Minibinder design against a PrcB family protein

The target is a protease complex subunit PrcB family protein from Eubacteriales, possibly a single domain of it: MERAKQVLLILLLAGALAGCGWKNLDSEKEEALDFTVVKEEDLPEAVEEILETKKAEPFQMSYQSDGYLYLLQGYGQQNSGGFSIQVKKLAATEDAIYFSTELLGPQTKEQQKGGVSCPYLVVKTQYRDLPVVFE

The starting design is an 86-residue minibinder: EVVVRVDNDEVVDVYIRRRGDRRIFLFELRSGSFIFVALRDDEVRAEELGRNLRAEYRIEDGREFVYVYDEDGNVRLRMELLPSSQ

A model of the two together, with the target as the first chain:
Amino acid sequence: MERAKQVLLILLLAGALAGCGWKNLDSEKEEALDFTVVKEEDLPEAVEEILETKKAEPFQMSYQSDGYLYLLQGYGQQNSGGFSIQVKKLAATEDAIYFSTELLGPQTKEQQKGGVSCPYLVVKTQYRDLPVVFE
Amino acid sequence: EVVVRVDNDEVVDVYIRRRGDRRIFLFELRSGSFIFVALRDDEVRAEELGRNLRAEYRIEDGREFVYVYDEDGNVRLRMELLPSSQ
């Protein structure tokens, strides 16, 4: 099995294709996950306190509670109100949960002077014992 | 205003705030997660990763401490409550 450098390199390349790369290429399917946007009054107390602590700066985290997975995305302080946050993806493979969002700016007369906001979004989905990748 | 001392190498930052008659302590860990502690007088509640952890308030040699224990009964975190500067 252990060969000179050339034979080992060939076997490693074949192994790599059958290993992580192979699995990612032909077996990984993304399953879209159902989720609920969580209103402020429905946040777990710990999540609410974390948001109050972190929301002035961009941040991302996950938090599990009572069989749910909470996914938090904050965009930090903005110079105005009128922002919204769109979920671009919440999906799972056998290896991970992928979560991505987009901050949508004010689209009209919302170029307000003053008026500070800290846009954030919390969603909850069924807990899965998988790492979360924030894209 | 409350000042605390924490002897835990995982803790990178501590956030303290008051909510009514309760004091809230958030311990930010190197992993990016948090330990949450709420204290009212000598009643304490602690939580990590959505799980309630056993916790207790103690006075030792005139100094105030909060102990938080993991599921195995080991000390997960100990904080000392220090006199406020004002």

The site on the target combines helical residues (Glu45, Ala46, Glu48, Glu49, Ile50, Glu52, Thr53 and Lys54) with a strand running from Met61 to Gln64. The binder meets it mainly with side chains from its first four strands. All structures here are predictions, and every outcome is computed from them, not measured. Each trial mutates the incumbent, the best design so far, and is compared with it.

Trial 1. With p.Arg17Lys, p.Leu39Met and p.Arg51Ile, the design is more likely to bind, by the model. On strand 1, Lys17 keeps the arginine's salt bridge to target Glu49 and hydrogen bond to Thr53, trades packing on Glu52 and Thr53 for a salt bridge to Glu52, and hydrogen-bonds to the Glu49 backbone. Binder Arg19 also reaches target Glu52, while binder Phe34 leaves target Met61. Loop residue Ile51 grazes target Gln64, and Met39 makes no lasting contact. Better charge pairing may contribute, but no mutation is isolated. All three enter the incumbent.

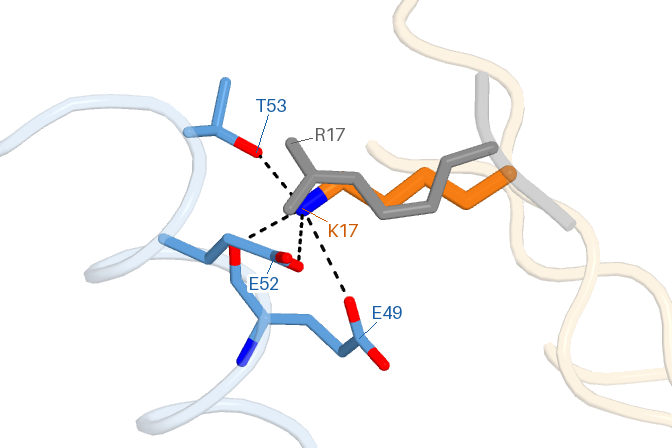
p.Arg17Lys beside target Glu49, Glu52 and Thr53, with the old side chain gray, the new one orange and target residues blue. These views use one predicted model apiece and draw its polar contacts as dashes; some don't hold up in repeat predictions, and the text doesn't count them.

Trial 2. The pair p.Arg19Glu and p.Phe36Tyr leaves the design far less likely to bind, by the model, and is discarded. No reliable pose emerges. In the incumbent, Arg19 on strand 1 pairs with target Glu49 and Glu52, so a glutamate there would probably be repelled. Phe36 on strand 3 rests against target Glu45, Ala46 and Glu49, where an added hydroxyl may fit poorly. Either could be responsible.

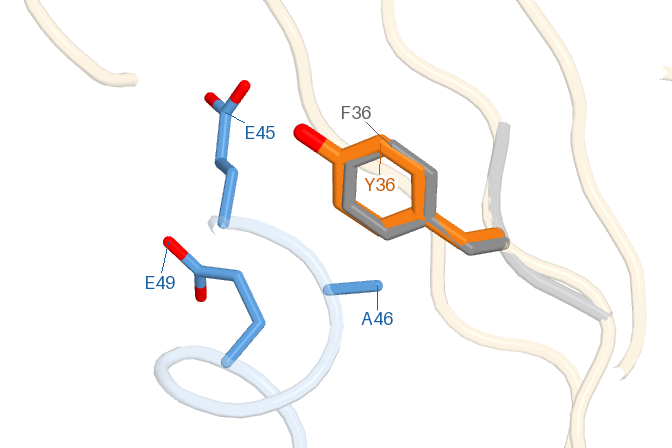
p.Phe36Tyr with target Glu45, Ala46 and Glu49.

Trial 3. p.Leu81Ile makes predicted binding more likely and is kept. This strand 7 position has no lasting target contact with either side chain, but binder Phe34 regains its packing on target Met61. Isoleucine generally suits strands, so an indirect effect through the binder's fold is plausible.

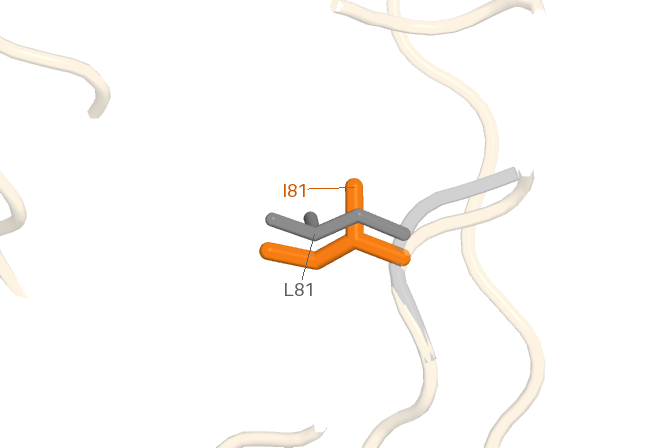
p.Leu81Ile, with no target residue near enough to draw.

Trial 4. p.Ile24Leu gives a design that the model finds more likely to bind, and it becomes the incumbent. Both side chains pack against target Glu49 from strand 2. Binder Lys17 loses its hydrogen bonds to target Thr53 and the Glu49 backbone, so added bonding does not explain the gain. Leucine, which branches farther from the backbone, may simply fit the helix better.

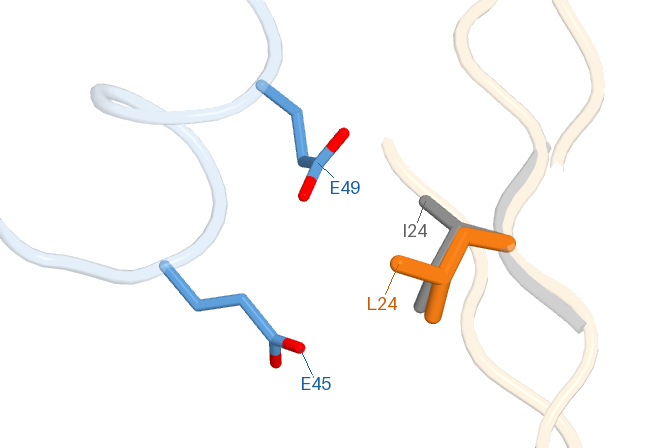
p.Ile24Leu with target Glu45 and Glu49, the old binder overlaid on the new pose.

Trial 5. Combining p.Lys17His with p.Leu29Phe makes binding less likely, by the model, and the incumbent stands. Lys17 packs on target Glu49 and forms salt bridges with Glu49 and Glu52, whereas histidine only hydrogen-bonds to Glu49. A shorter, mostly neutral side chain probably serves this acidic patch less well. Position 29 on strand 2 stays off the target, though its effect cannot be separated.

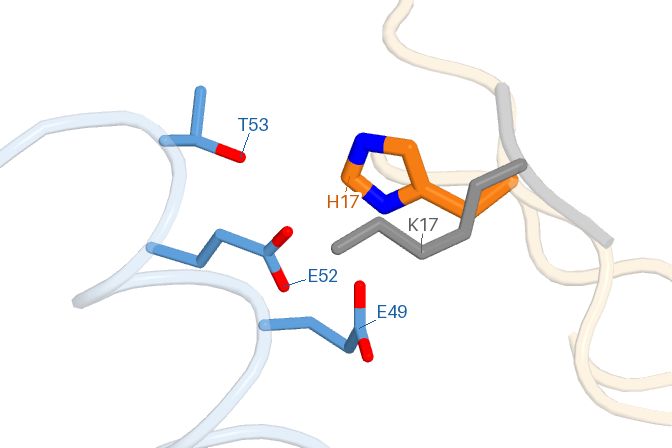
p.Lys17His with target Glu49, Glu52 and Thr53.

Trial 6. A design carrying p.Asp13Glu, p.Leu24Ile and p.Glu80Gln is predicted to be less likely to bind and is dropped. Ile24 still lies against target Glu49, and binder Leu26 joins it. Binder Lys17 gives up packing on that glutamate and recovers its hydrogen bonds to the Glu49 backbone and target Thr53. Positions 13 (strand 1) and 80 (strand 7) hold no contact before or after. The result agrees with the preference for Leu24 in trial 4, although the other mutations may share the blame.

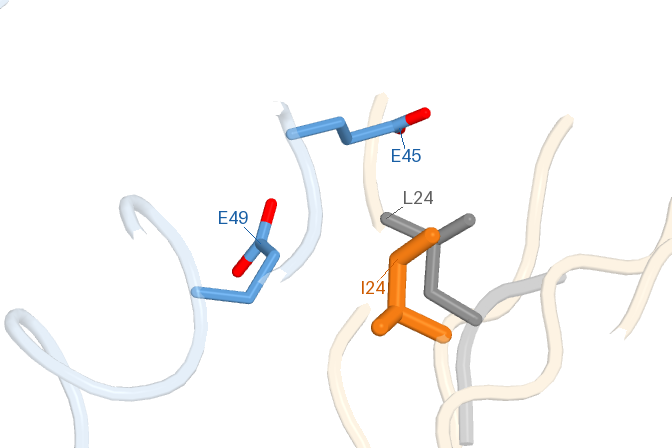
p.Leu24Ile with target Glu45 and Glu49.

Trial 7. By the model, p.Lys17Arg with p.Leu49Asn is much less likely to bind, so neither is kept. Arg17 preserves the salt bridges to target Glu49 and Glu52 and exchanges packing on Glu49 for a hydrogen bond to Thr53. In the binder's loop, Leu49 makes a backbone-to-backbone hydrogen bond with target Gln64, but Asn49 only brushes Tyr63 and Gln64. Binder Glu47 also stops packing on target Tyr63. Since the charge pairs survive, the loosened hold on the target strand is the likelier cause.

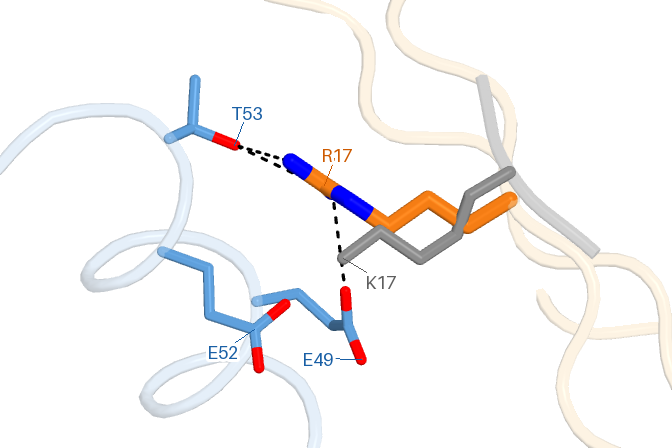
p.Lys17Arg with target Glu49, Glu52 and Thr53.

Trial 8. Together, p.Arg19Ile, p.Leu24Asn and p.Leu49Ile make predicted binding far less likely and are rejected. The complex has no dependable pose. The mutations remove the charge that pairs with target Glu49 and Glu52, make a hydrophobic contact with Glu49 polar, and reshape the loop residue bonded to target Gln64. Any of these could matter.

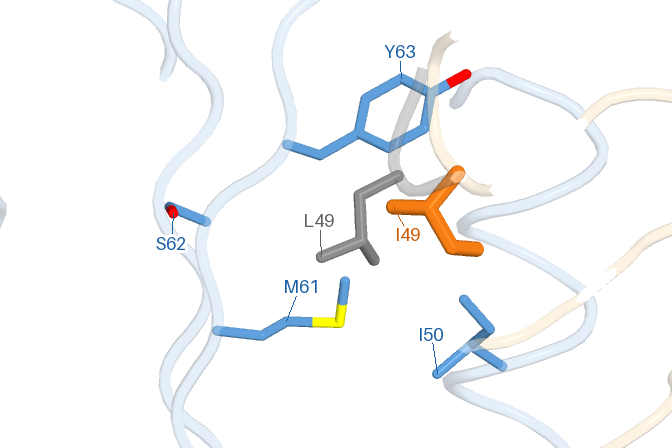
p.Leu49Ile with target Ile50, Met61, Ser62 and Tyr63.

Trial 9. With p.Asp13Ser, p.Tyr15Phe and p.Leu29Met, the design is less likely to bind, by the model, and is set aside. Phe15 on strand 1 packs on target Thr53 just as tyrosine does, and positions 13 and 29 remain without lasting contacts. Binder Arg19 switches from target Glu52 to Glu45, while binder Leu24 and Leu26 add packing on target Glu45 and Glu49, respectively. These shifts offer no clear reason for the decline.

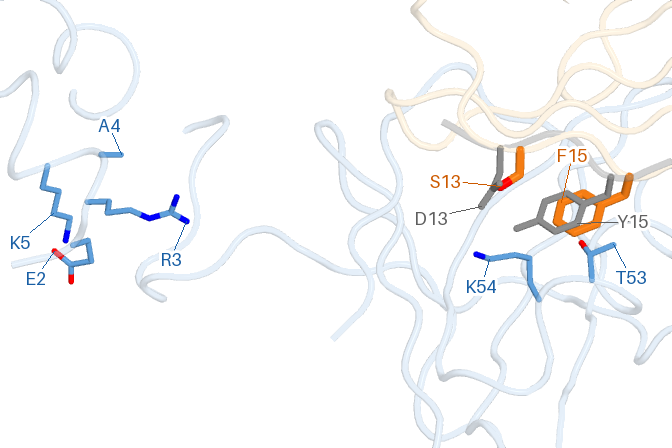
p.Tyr15Phe and p.Asp13Ser with target Glu2, Arg3, Ala4, Lys5, Thr53 and Lys54.

Trial 10. The model rates p.Leu24Met with p.Phe36Leu far less likely to bind, and the incumbent is retained. No pose is predicted with confidence. Binder Leu24 and Phe36 both cover target Glu49, with the ring extending over Glu45 and Ala46. A flexible methionine and a smaller leucine may fail to reproduce that surface, though neither is tested alone.

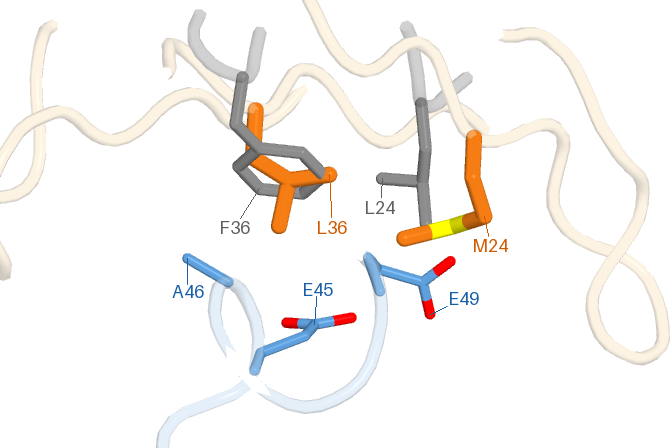
p.Phe36Leu and p.Leu24Met with target Glu45, Ala46 and Glu49.

Trial 11. p.Asp7Glu leaves the design about as likely to bind as before, by the model, and is not adopted. The mutation keeps the charge of a loop residue that does not engage the target in either form.

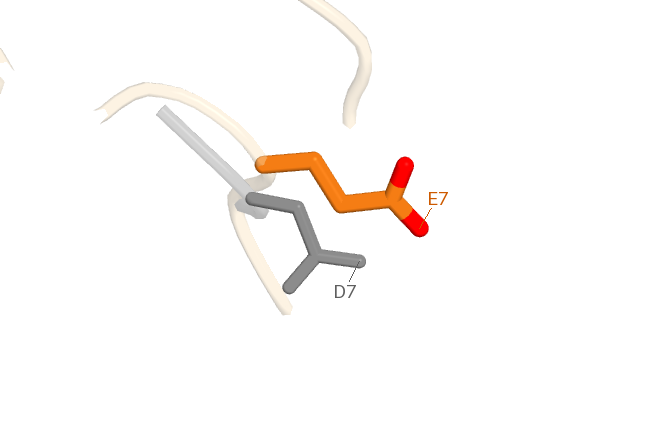
p.Asp7Glu, with no target residue within drawing distance.

Trial 12. After p.Val75Leu, the predicted likelihood of binding is essentially unchanged, and Val75 stays. Neither hydrophobic side chain makes lasting contact with the target from this loop, which seems to tolerate the extra carbon.

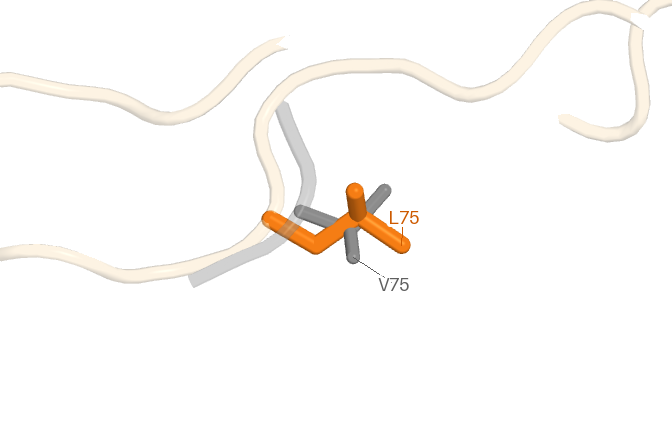
p.Val75Leu, with no target residue close enough to show.

Trial 13. p.Asp13Asn alone makes the design far less likely to bind, by the model, and is rejected. The mutation removes a negative charge from strand 1, but neither residue holds a steady contact with the target, so the contacts leave this large drop unexplained. A position can evidently matter to the prediction without a direct role at the interface.

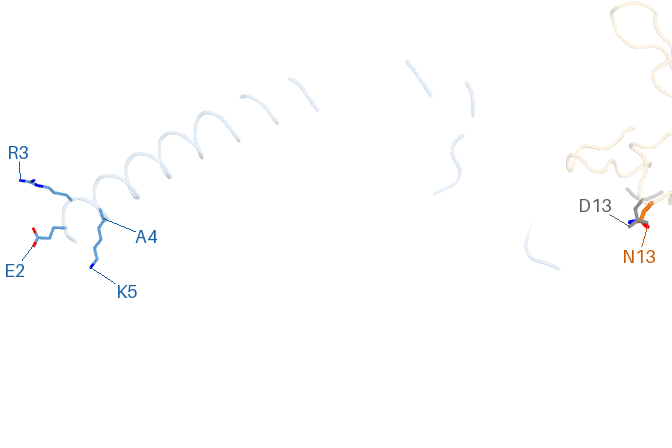
p.Asp13Asn with target Glu2, Arg3, Ala4 and Lys5.

Trial 14. With p.Leu49Phe, modelled binding becomes much less likely, and the leucine is retained. The new ring packs on target Tyr63 and Gln64, a backbone hydrogen bond to Gln64 remains, and binder Gly50 gains one to Tyr63. However, binder Glu47 loses its packing on target Tyr63, and binder Ile51 loses its packing on Gln64. The bulkier residue may win its own contacts by displacing its neighbours.

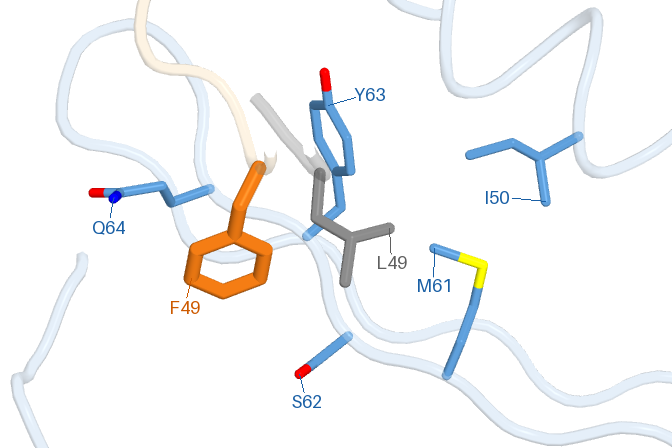
p.Leu49Phe with target Ile50, Met61, Ser62, Tyr63 and Gln64.

Trial 15. p.Val2Ile and p.Ala38Ser yield a design that is more likely to bind, by the model, and both are carried forward. Neither position 2, in a loop, nor position 38, on strand 3, has a lasting target contact. Elsewhere, binder Arg19 exchanges target Glu52 for Glu45 and Glu48, binder Leu26 packs on target Glu49, and binder Arg45 loses its salt bridge to target Glu45. The benefit appears indirect and cannot be assigned to one mutation.

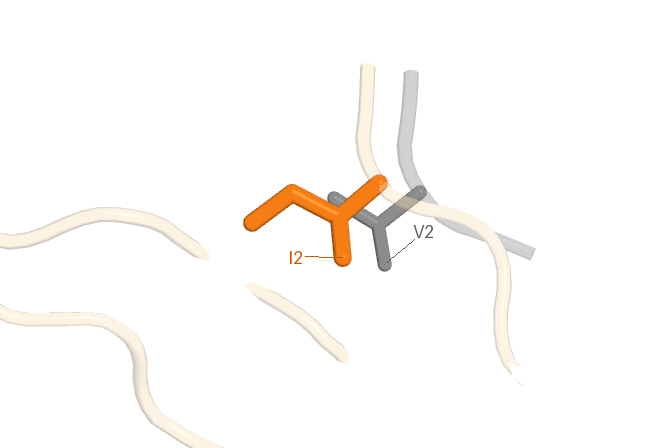
p.Val2Ile, with no target residue near enough to appear.

Trial 16. Introducing p.Asp13Glu and p.Leu24Ile makes predicted binding far less likely, and both are discarded. Ile24 packs on target Glu49, where the incumbent's leucine only skims Glu45 and Glu49, and binder Lys17 regains its hydrogen bonds to target Thr53 and the Glu49 backbone. Meanwhile, binder Arg19 loses target Glu45 and Glu48, and binder Glu47 stops packing on target Tyr63. Glu13 again makes no lasting contact. As in trial 6, the extra Lys17 bonds accompany a poorer result, with neither mutation isolated.

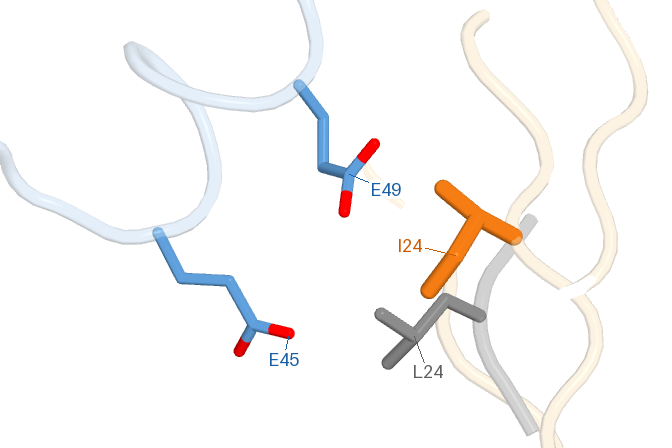
p.Leu24Ile with target Glu45 and Glu49.

Trial 17. By the model, p.Arg22Ile is far less likely to bind, and the incumbent stands. Arg22 on strand 2 forms a salt bridge with target Glu45. Without it, the binder adopts a different pose, with Ile22 against target Val133 and Glu135. The charge pair probably helps to locate the binder on the helix.

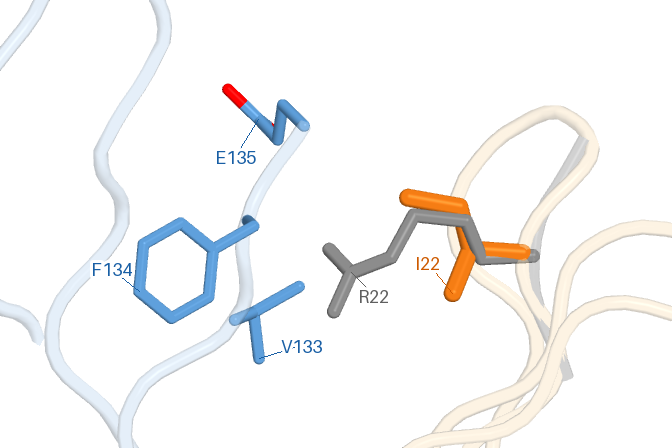
p.Arg22Ile with target Val133, Phe134 and Glu135, the old binder overlaid on the new pose.

The best design overall comes from trial 15 and carries p.Val2Ile, p.Arg17Lys, p.Ile24Leu, p.Ala38Ser, p.Leu39Met, p.Arg51Ile and p.Leu81Ile. By the model, it is far more likely to bind than the starting design, and its interface is predicted with confidence.

Its sequence is: EIVVRVDNDEVVDVYIKRRGDRRLFLFELRSGSFIFVSMRDDEVRAEELGINLRAEYRIEDGREFVYVYDEDGNVRLRMEILPSSQ

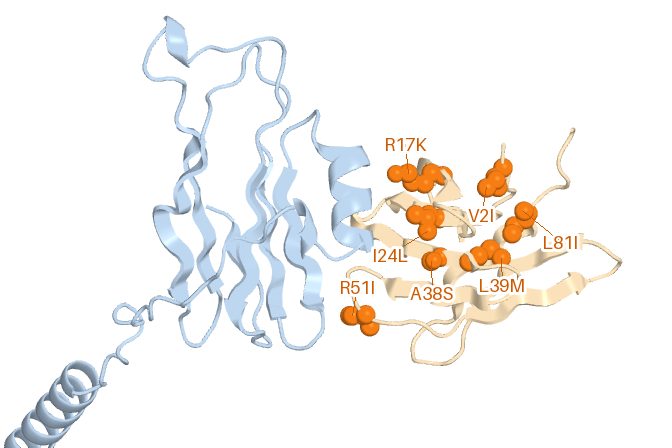
The final complex, with the target pale blue, the binder pale orange and side chains that differ from the start shown as orange spheres.

Against this target, the predictions favor long, positively charged side chains facing the acidic helix. Binder Lys17 pairs with target Glu49 and Glu52, Arg19 with Glu45, Glu48 and Glu49, and Arg22 with Glu45, while binder Glu28 answers target Lys54. Beside these charges they favor aromatic and aliphatic packing: binder Tyr15 on target Thr53, Leu26 on Glu49 and Ile50, Phe34 on Ile50, Lys54 and Met61, and Phe36 on Glu45, Ala46 and Glu49. Leucine is preferred to isoleucine at binder position 24, despite its light contact.

Along the target strand, the favored arrangement has binder Leu49 packed on Met61 and backbone-bonded to Gln64, with binder Glu47 hydrogen-bonded to and packed on Tyr63, and binder Ile51 against Gln64. The clearest substitutions to avoid in the binder, each tested alone, are isoleucine for Arg22, phenylalanine for Leu49 and asparagine for Asp13. Removing the charge at binder positions 17 or 19, or replacing Phe36, also looks unfavorable, though only in combination with other mutations.